Substitutions in a minibinder against a cupin type-2 domain-containing protein

The starting design was a helical minibinder of 70 residues, modeled with its second and third helices lying against a cupin type-2 domain-containing protein from Bacillota. All structures, and all judgments of whether a change strengthened, weakened or preserved binding, were computed rather than measured.

Target sequence: MAFIEPNPIQATNKADGNGTITIVKLLTPAELDGKCDMYAKVIIPPLCSIGVHEHHGNTETYHILSGTALYNDNGQEVTIGAGTTTFCPDGEKHGIANPSKTEDLVFMALIIKK

Starting binder sequence: TPAEAMAGMSPAQREEFKARERKENKEDVAFLAKIKYKSFLRQGYSEEQARENTARFRKALERALESELS

Computed backbone of the complex, before any changes:
Amino acid sequence: MAFIEPNPIQATNKADGNGTITIVKLLTPAELDGKCDMYAKVIIPPLCSIGVHEHHGNTETYHILSGTALYNDNGQEVTIGAGTTTFCPDGEKHGIANPSKTEDLVFMALIIKK
Amino acid sequence: TPAEAMAGMSPAQREEFKARERKENKEDVAFLAKIKYKSFLRQGYSEEQARENTARFRKALERALESELS
Repeated sequence: MAFIEPNPIQATNKADGNGTITIVKLLTPAELDGKCDMYAKVIIPPLCSIGVHEHHGNTETYHILSGTALYNDNGQEVTIGAGTTTFCPDGEKHGIANPSKTEDLVFMALIIKK
Repeated sequence: TPAEAMAGMSPAQREEFKARERKENKEDVAFLAKIKYKSFLRQGYSEEQARENTARFRKALERALESELS
């Protein structure tokens, strides 16, 4: 059994979103094995966001661990919380924003290659 | 959180706090909506579509911020 060091990176204005977020990459390309583009924990500080973006050749799932999210599903804004799983199919658009002024939004992100 | 900040306040103090928060919330909403609008335009949405998408975001954000004051 192998233990993999988390690799935190910061992204500013990701997909034309607001502010700086932390993406904690949990698997390297070696472990992703050409099957997935990313498995990560994402931390979005108060009022920060990932902008609405389209997926090409892959899909993306978020699973909310804590906080409140404004999730954009192909133009529809939905408020979701801990325990919710979202799925953005290939060719569709989504984005996510933290509406809290005080709490982080934390979720798992999985990008699966088609 | 607003609920934590309001714990122990009198009813009058809570109303003053909420009024201040609503003013700040309006400013935050306007700022974030402007960013959202420009982002939609850069993604290739028409001006009409960008306005519609931004209005949905604005309404959702306003609702979320106001719900913290209940």

On binder helix 2, Glu21 and Glu24 formed salt bridges with target Lys101, and Asn25 hydrogen-bonded to the same lysine. Farther along, Asp28 and Leu32 rested on target Leu47, Phe40 and Gln43 met target Val52, and Arg42 paired with target Asp16. On helix 3, Arg56 hydrogen-bonded to the backbone of target Gly75, while Phe57, Ala60, Leu61 and Ala64 covered the patch around target Leu70 and Pro99. Each mutant was made from and compared with the baseline, meaning the best design up to that point.

The R56Y mutant, on helix 3, was predicted to bind the target far less tightly than the starting baseline. Arg56 had donated a hydrogen bond to the backbone of target Gly75, and with tyrosine the binder could not be placed reliably. A rigid phenol probably could not reproduce the reach and hydrogen-bonding geometry of arginine.

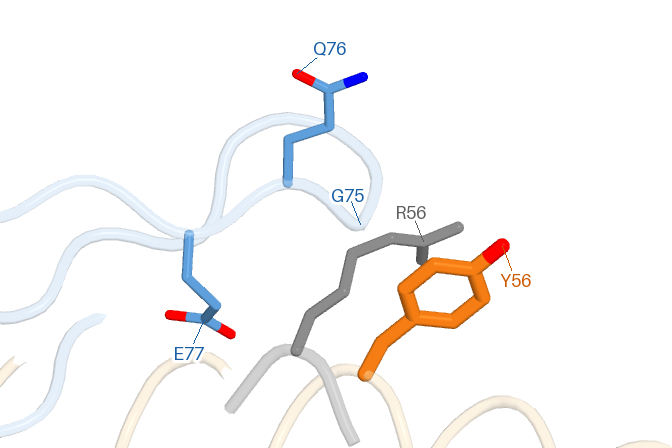
R56Y beside target Gly75, Gln76 and Glu77, with the old side chain in gray, the new one in orange and target residues in blue. Only one of the repeated predictions is pictured each time, with dashes for its possible hydrogen bonds; the text counts only contacts that most of the models share.

When E24Y was modeled on helix 2, the complex was greatly destabilized. The glutamate's salt bridge with target Lys101 gave way to a glancing tyrosine contact, and binder Arg56 also lost its hydrogen bond to target Gly75. Removing a negative charge beside the lysine was a likely cause, though the disturbance extended beyond that site.

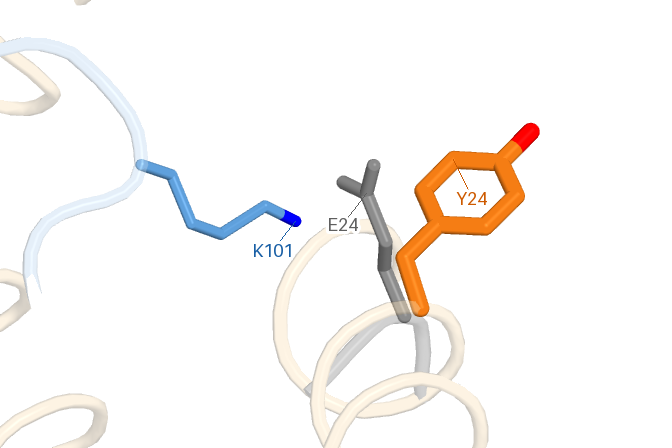
E24Y beside target Lys101.

For the F57Y mutant, the interface was predicted to bind much worse. Both rings sat against target Leu70 and Glu77 from helix 3, although binder Asp28 lost contact with target Leu47. The local contacts did not explain so large a drop. One possibility was the cost of burying a hydroxyl at a partly nonpolar site.

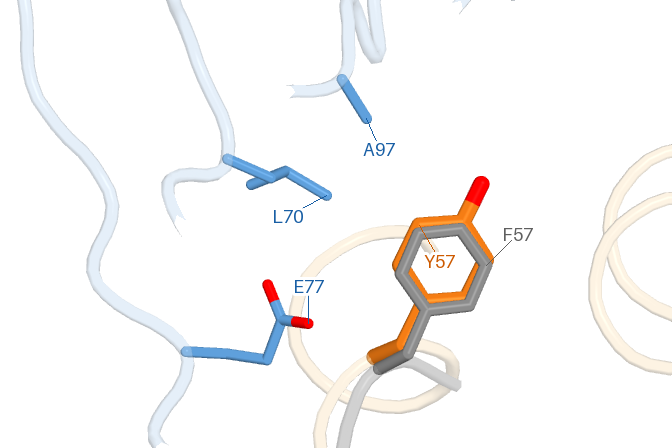
F57Y with target Leu70, Glu77 and Ala97.

In silico, N25W sharply lowered the expected affinity for the target. Asn25 on helix 2 had hydrogen-bonded to target Lys101, whereas the mutant yielded no dependable bound arrangement. Tryptophan lacks the amide oxygen that accepts such a bond, and its bulk may also have been hard to accommodate.

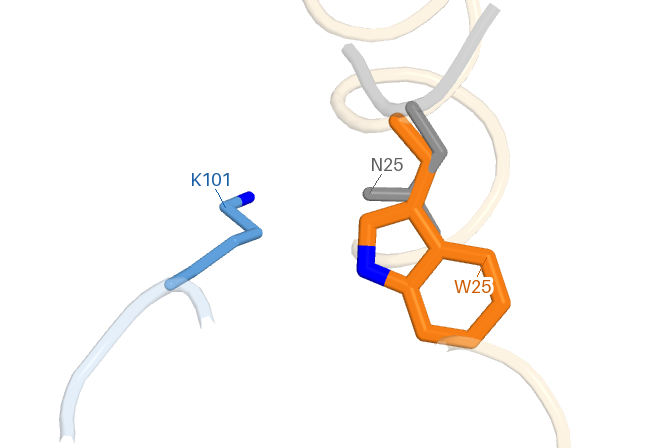
N25W beside target Lys101.

The complex with the Q43F mutant was computed to be far weaker than the baseline complex. Gln43, late in helix 2, had lain against target Val52 and hydrogen-bonded to its backbone. With phenylalanine, the binder's position became uncertain, suggesting that this site needed a side chain able to bond to exposed backbone.

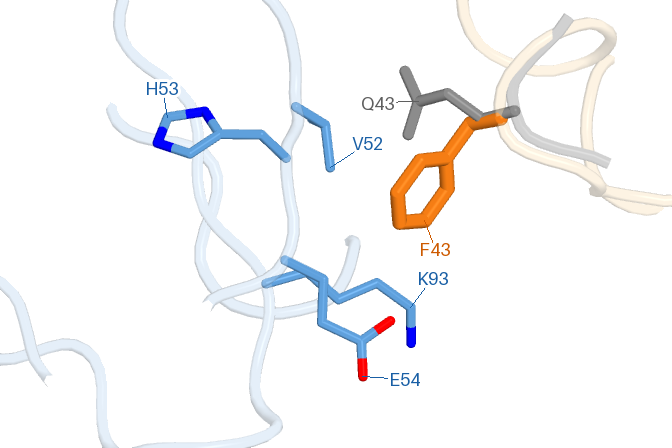
Q43F with target Val52, His53, Glu54 and Lys93.

Modeling L61Y strongly destabilized the complex. Leu61 on helix 3 had nestled against target Leu70 and Pro99, and no trustworthy placement emerged for the mutant. This nonpolar patch plausibly had room for leucine but not for a longer aromatic side chain with a polar tip.

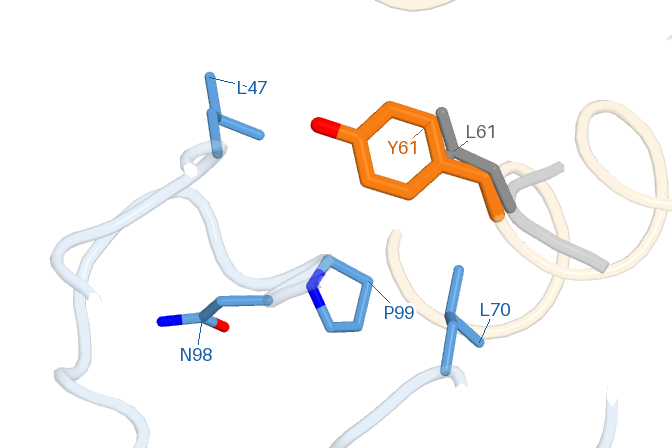
L61Y with target Leu47, Leu70, Asn98 and Pro99.

For the I35V mutant, predicted binding at the interface was better. Ile35 on helix 2 had only grazed target Asp16 and Asn18. Valine settled against target Gly17, and binder Ser39 gained a hydrogen bond to the backbone of target Val52. The shorter side chain may have let the helix seat more closely on this target loop. I35V was carried forward as the new baseline.

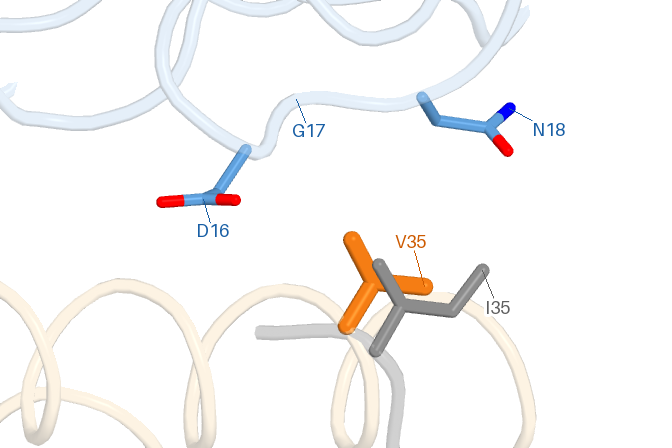
I35V with target Asp16, Gly17 and Asn18.

In silico, N53Q left the expected affinity about the same. Asn53 on helix 3 had touched target Gly75, and glutamine kept that contact while adding a hydrogen bond to its backbone. Meanwhile, binder Ser39 traded its bond to target Val52 for contact with target Asp16, and binder Phe40 and Arg42 lost packing against target Asn72 and Asp16, respectively. Gains and losses apparently canceled, and the substitution was not kept.

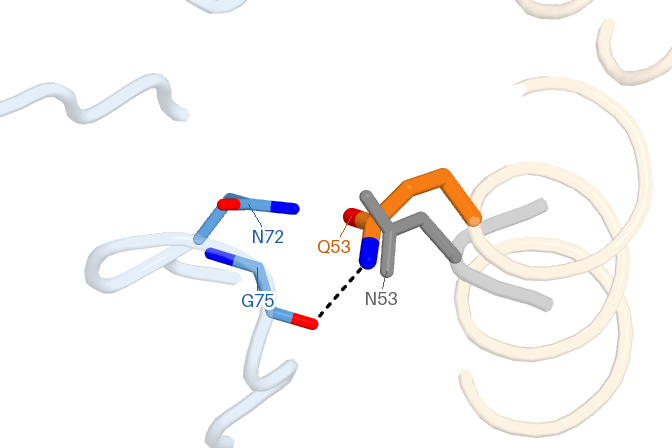
N53Q with target Asn72 and Gly75.

The R42L mutant was predicted to hold the target far less tightly than the baseline. Arg42 on helix 2 had both leaned on target Asp16 and formed a salt bridge with it. The mutant had no well-defined binding position, probably because leucine offered the carboxylate neither a charge nor a hydrogen bond.

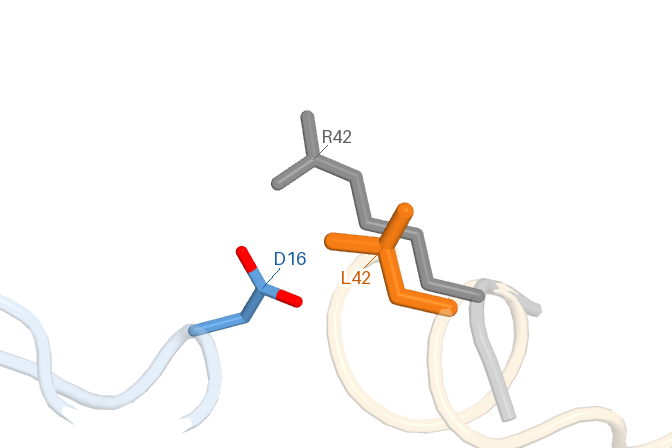
R42L beside target Asp16, with the mutant laid onto the earlier design's pose.

When L32N was modeled, the complex lost a great deal of stability. Leu32, in the middle of helix 2, had packed against target Asn18 and Leu47, and the mutant could not be positioned with confidence. Asparagine has a similar branched shape but is polar, so the loss of hydrophobic contact was the likely problem.

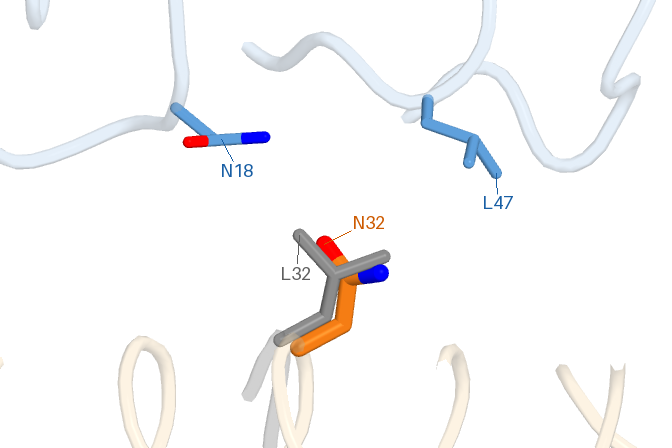
L32N with target Asn18 and Leu47.

With E24R, the interface was predicted to bind worse. Arginine only brushed target Lys101, where glutamate had formed a salt bridge. Elsewhere, binder Asp28 picked up a salt bridge to that lysine, and binder Glu4 no longer sat near the like charge of target Glu103. These shifts may have cushioned the charge reversal, but both substitutions at position 24 pointed to a preference for an acid.

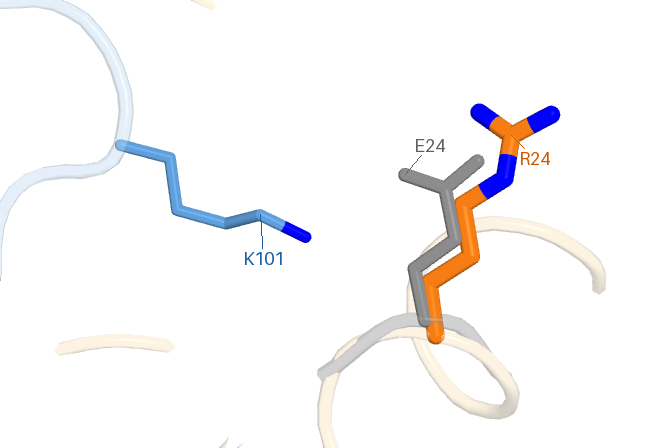
E24R beside target Lys101.

In silico, L61Y, now made on the baseline containing Val35, again greatly lowered the expected affinity. The leucine's fit against target Leu70 and Pro99 was replaced by an uncertain binding mode. The substitution on helix 2 had evidently not made this helix 3 site more tolerant of tyrosine.

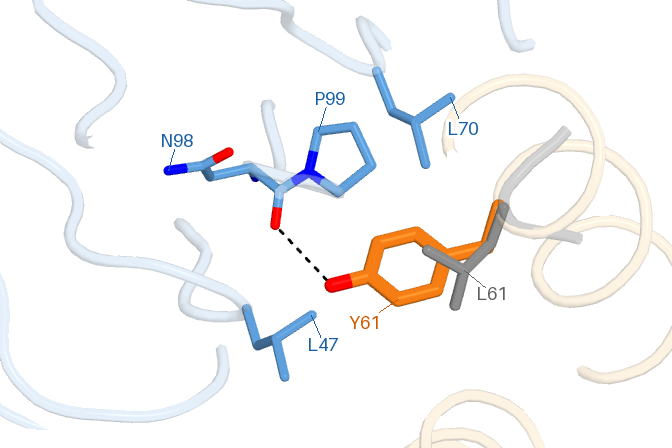
L61Y with target Leu47, Leu70, Asn98 and Pro99.

The Q43E mutant was predicted to bind more tightly than the baseline. In that baseline, Gln43 contacted target Val52 and His53, hydrogen-bonded to the backbone of target Glu54, and bonded through its own backbone to target Lys93. Glutamate preserved all of this and also packed against Lys93, while binder Phe57 gained contact with target Ala97. A carboxylate is a good hydrogen-bond acceptor, and this, together with the nearby lysine, may have outweighed repulsion from Glu54. Q43E joined I35V in the baseline.

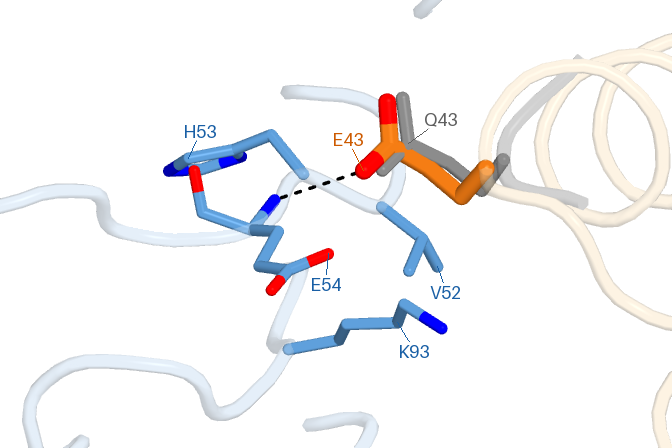
Q43E with target Val52, His53, Glu54 and Lys93.

Modeling R42V severely destabilized the complex. The arginine that had packed and paired with target Asp16 was gone, and no reliable docking remained. Valine is short and nonpolar, so, as with leucine, the missing charge pair seemed the simplest explanation.

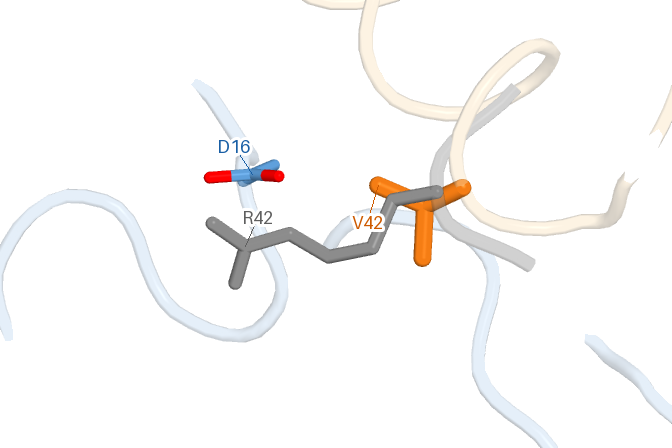
R42V beside target Asp16.

For the E43F mutant, computed binding at the interface was much worse. The ring touched target Val52, His53, Glu54 and Lys93 but made none of the glutamate's hydrogen bonds. Binder Ser39 switched its hydrogen bond from the backbone of target Val52 to that of Asp16, and binder Val35 and Phe40 came away from target Gly17 and Asn72. In keeping with Q43F, packing alone appeared unable to replace polar bonding here.

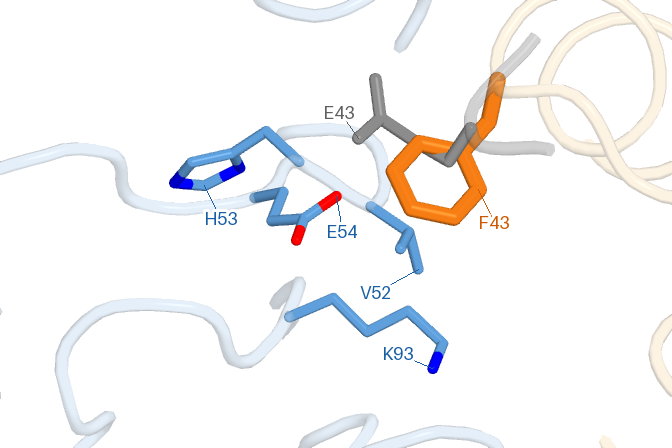
E43F with target Val52, His53, Glu54 and Lys93.

In silico, L65Y caused a large fall in expected affinity. Leu65 on helix 3 had rested against target Lys101, and the mutant's placement was unreliable. Leucine can pack along the hydrocarbon stem of a lysine, whereas tyrosine may have crowded it, though no dependable structure supported that explanation.

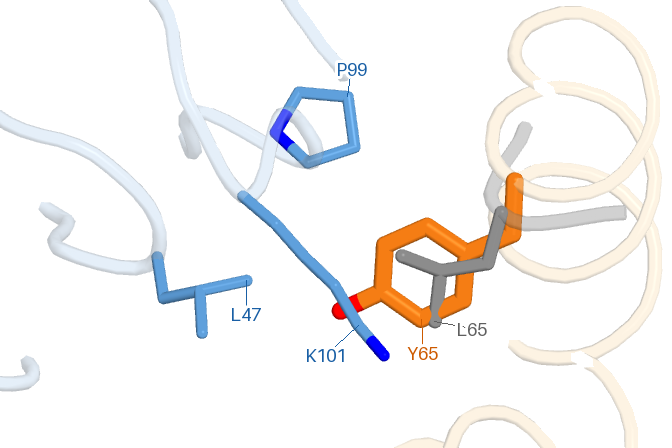
L65Y with target Leu47, Pro99 and Lys101.

The complex with the V35M mutant was predicted to be less tight than the baseline complex. Methionine lay against target Asn18 instead of Gly17, and binder Ser39 lost its hydrogen bond to target Val52. Since isoleucine had also ranked below valine, the site seemed to suit a compact side chain.

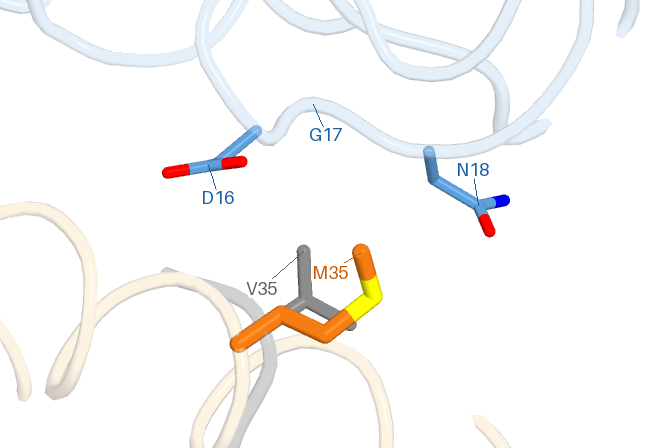
V35M with target Asp16, Gly17 and Asn18.

When R42Y was modeled, the complex became far less stable. Without the arginine's salt bridge and packing at target Asp16, the binder again lacked a convincing bound position. Tyrosine offers size and a hydrogen-bond donor, so the result reinforced the inference that positive charge mattered here.

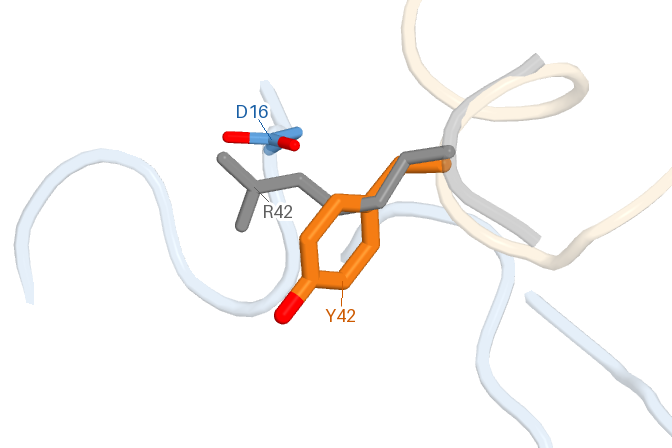
R42Y beside target Asp16, with the mutant laid onto the earlier design's pose.

For the A64F mutant, the interface was predicted to bind better. Ala64 on helix 3 had reached only target Pro99, whereas phenylalanine spread across target Thr68, Pro99 and Ser100. Binder Glu43 and Phe57 gave up their packing against target Lys93 and Ala97, but the extra surface covered by the ring presumably more than compensated. A64F was carried forward.

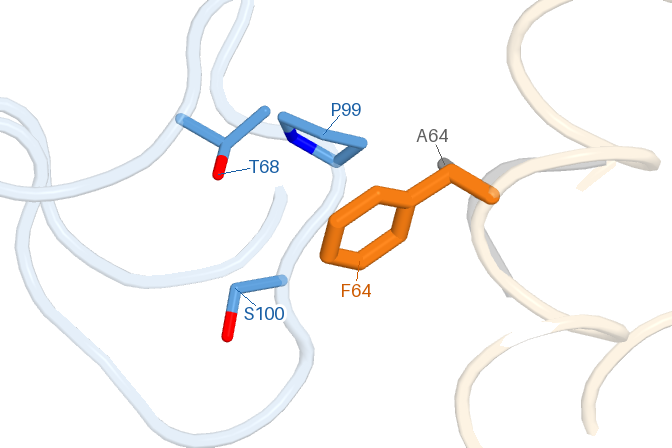
A64F with target Thr68, Pro99 and Ser100.

The best design overall combined I35V, Q43E and A64F. It was predicted to bind far better than the starting design, and its interface was modeled with confidence.

Final binder sequence: TPAEAMAGMSPAQREEFKARERKENKEDVAFLAKVKYKSFLREGYSEEQARENTARFRKALERFLESELS

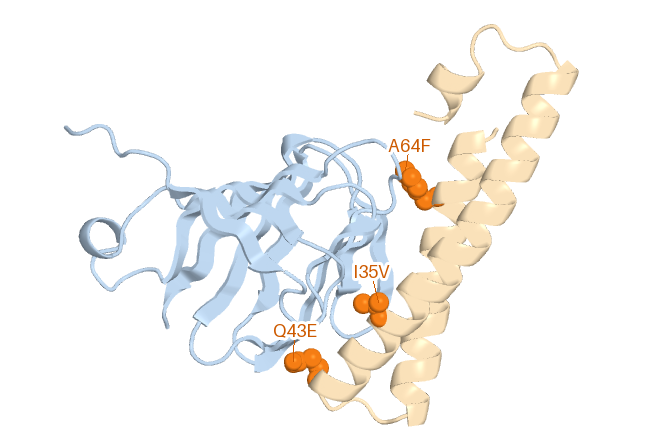
The whole final complex, with the target in pale blue, the binder in pale orange and the side chains that differ from the start as orange spheres.

Along binder helix 2, the predictions favored polar anchors on either side of a compact nonpolar middle. At one end, these were an acid at position 24 and a small hydrogen-bond acceptor at 25, both facing target Lys101. At the other, they were arginine at 42 for target Asp16 and glutamate at 43 for the backbone of target Glu54, near Lys93. Between them, leucine at 32 suited target Leu47, and valine at 35 suited target Gly17.

Along helix 3, the predictions favored arginine at 56 for the backbone of target Gly75, followed by a hydrophobic face of Phe57, Leu61, Phe64 and Leu65 running over target Leu70, Pro99 and Lys101. Position 53 accepted either asparagine or glutamine. The substitutions to avoid were aromatic rings in place of the polar anchors, loss of the matching charge at 24 or 42, a polar residue at 32, side chains longer than valine at 35, and tyrosine at 57, 61 or 65. Among the sites tested, added bulk improved predicted binding only at 64, where alanine had left neighboring target surface uncovered.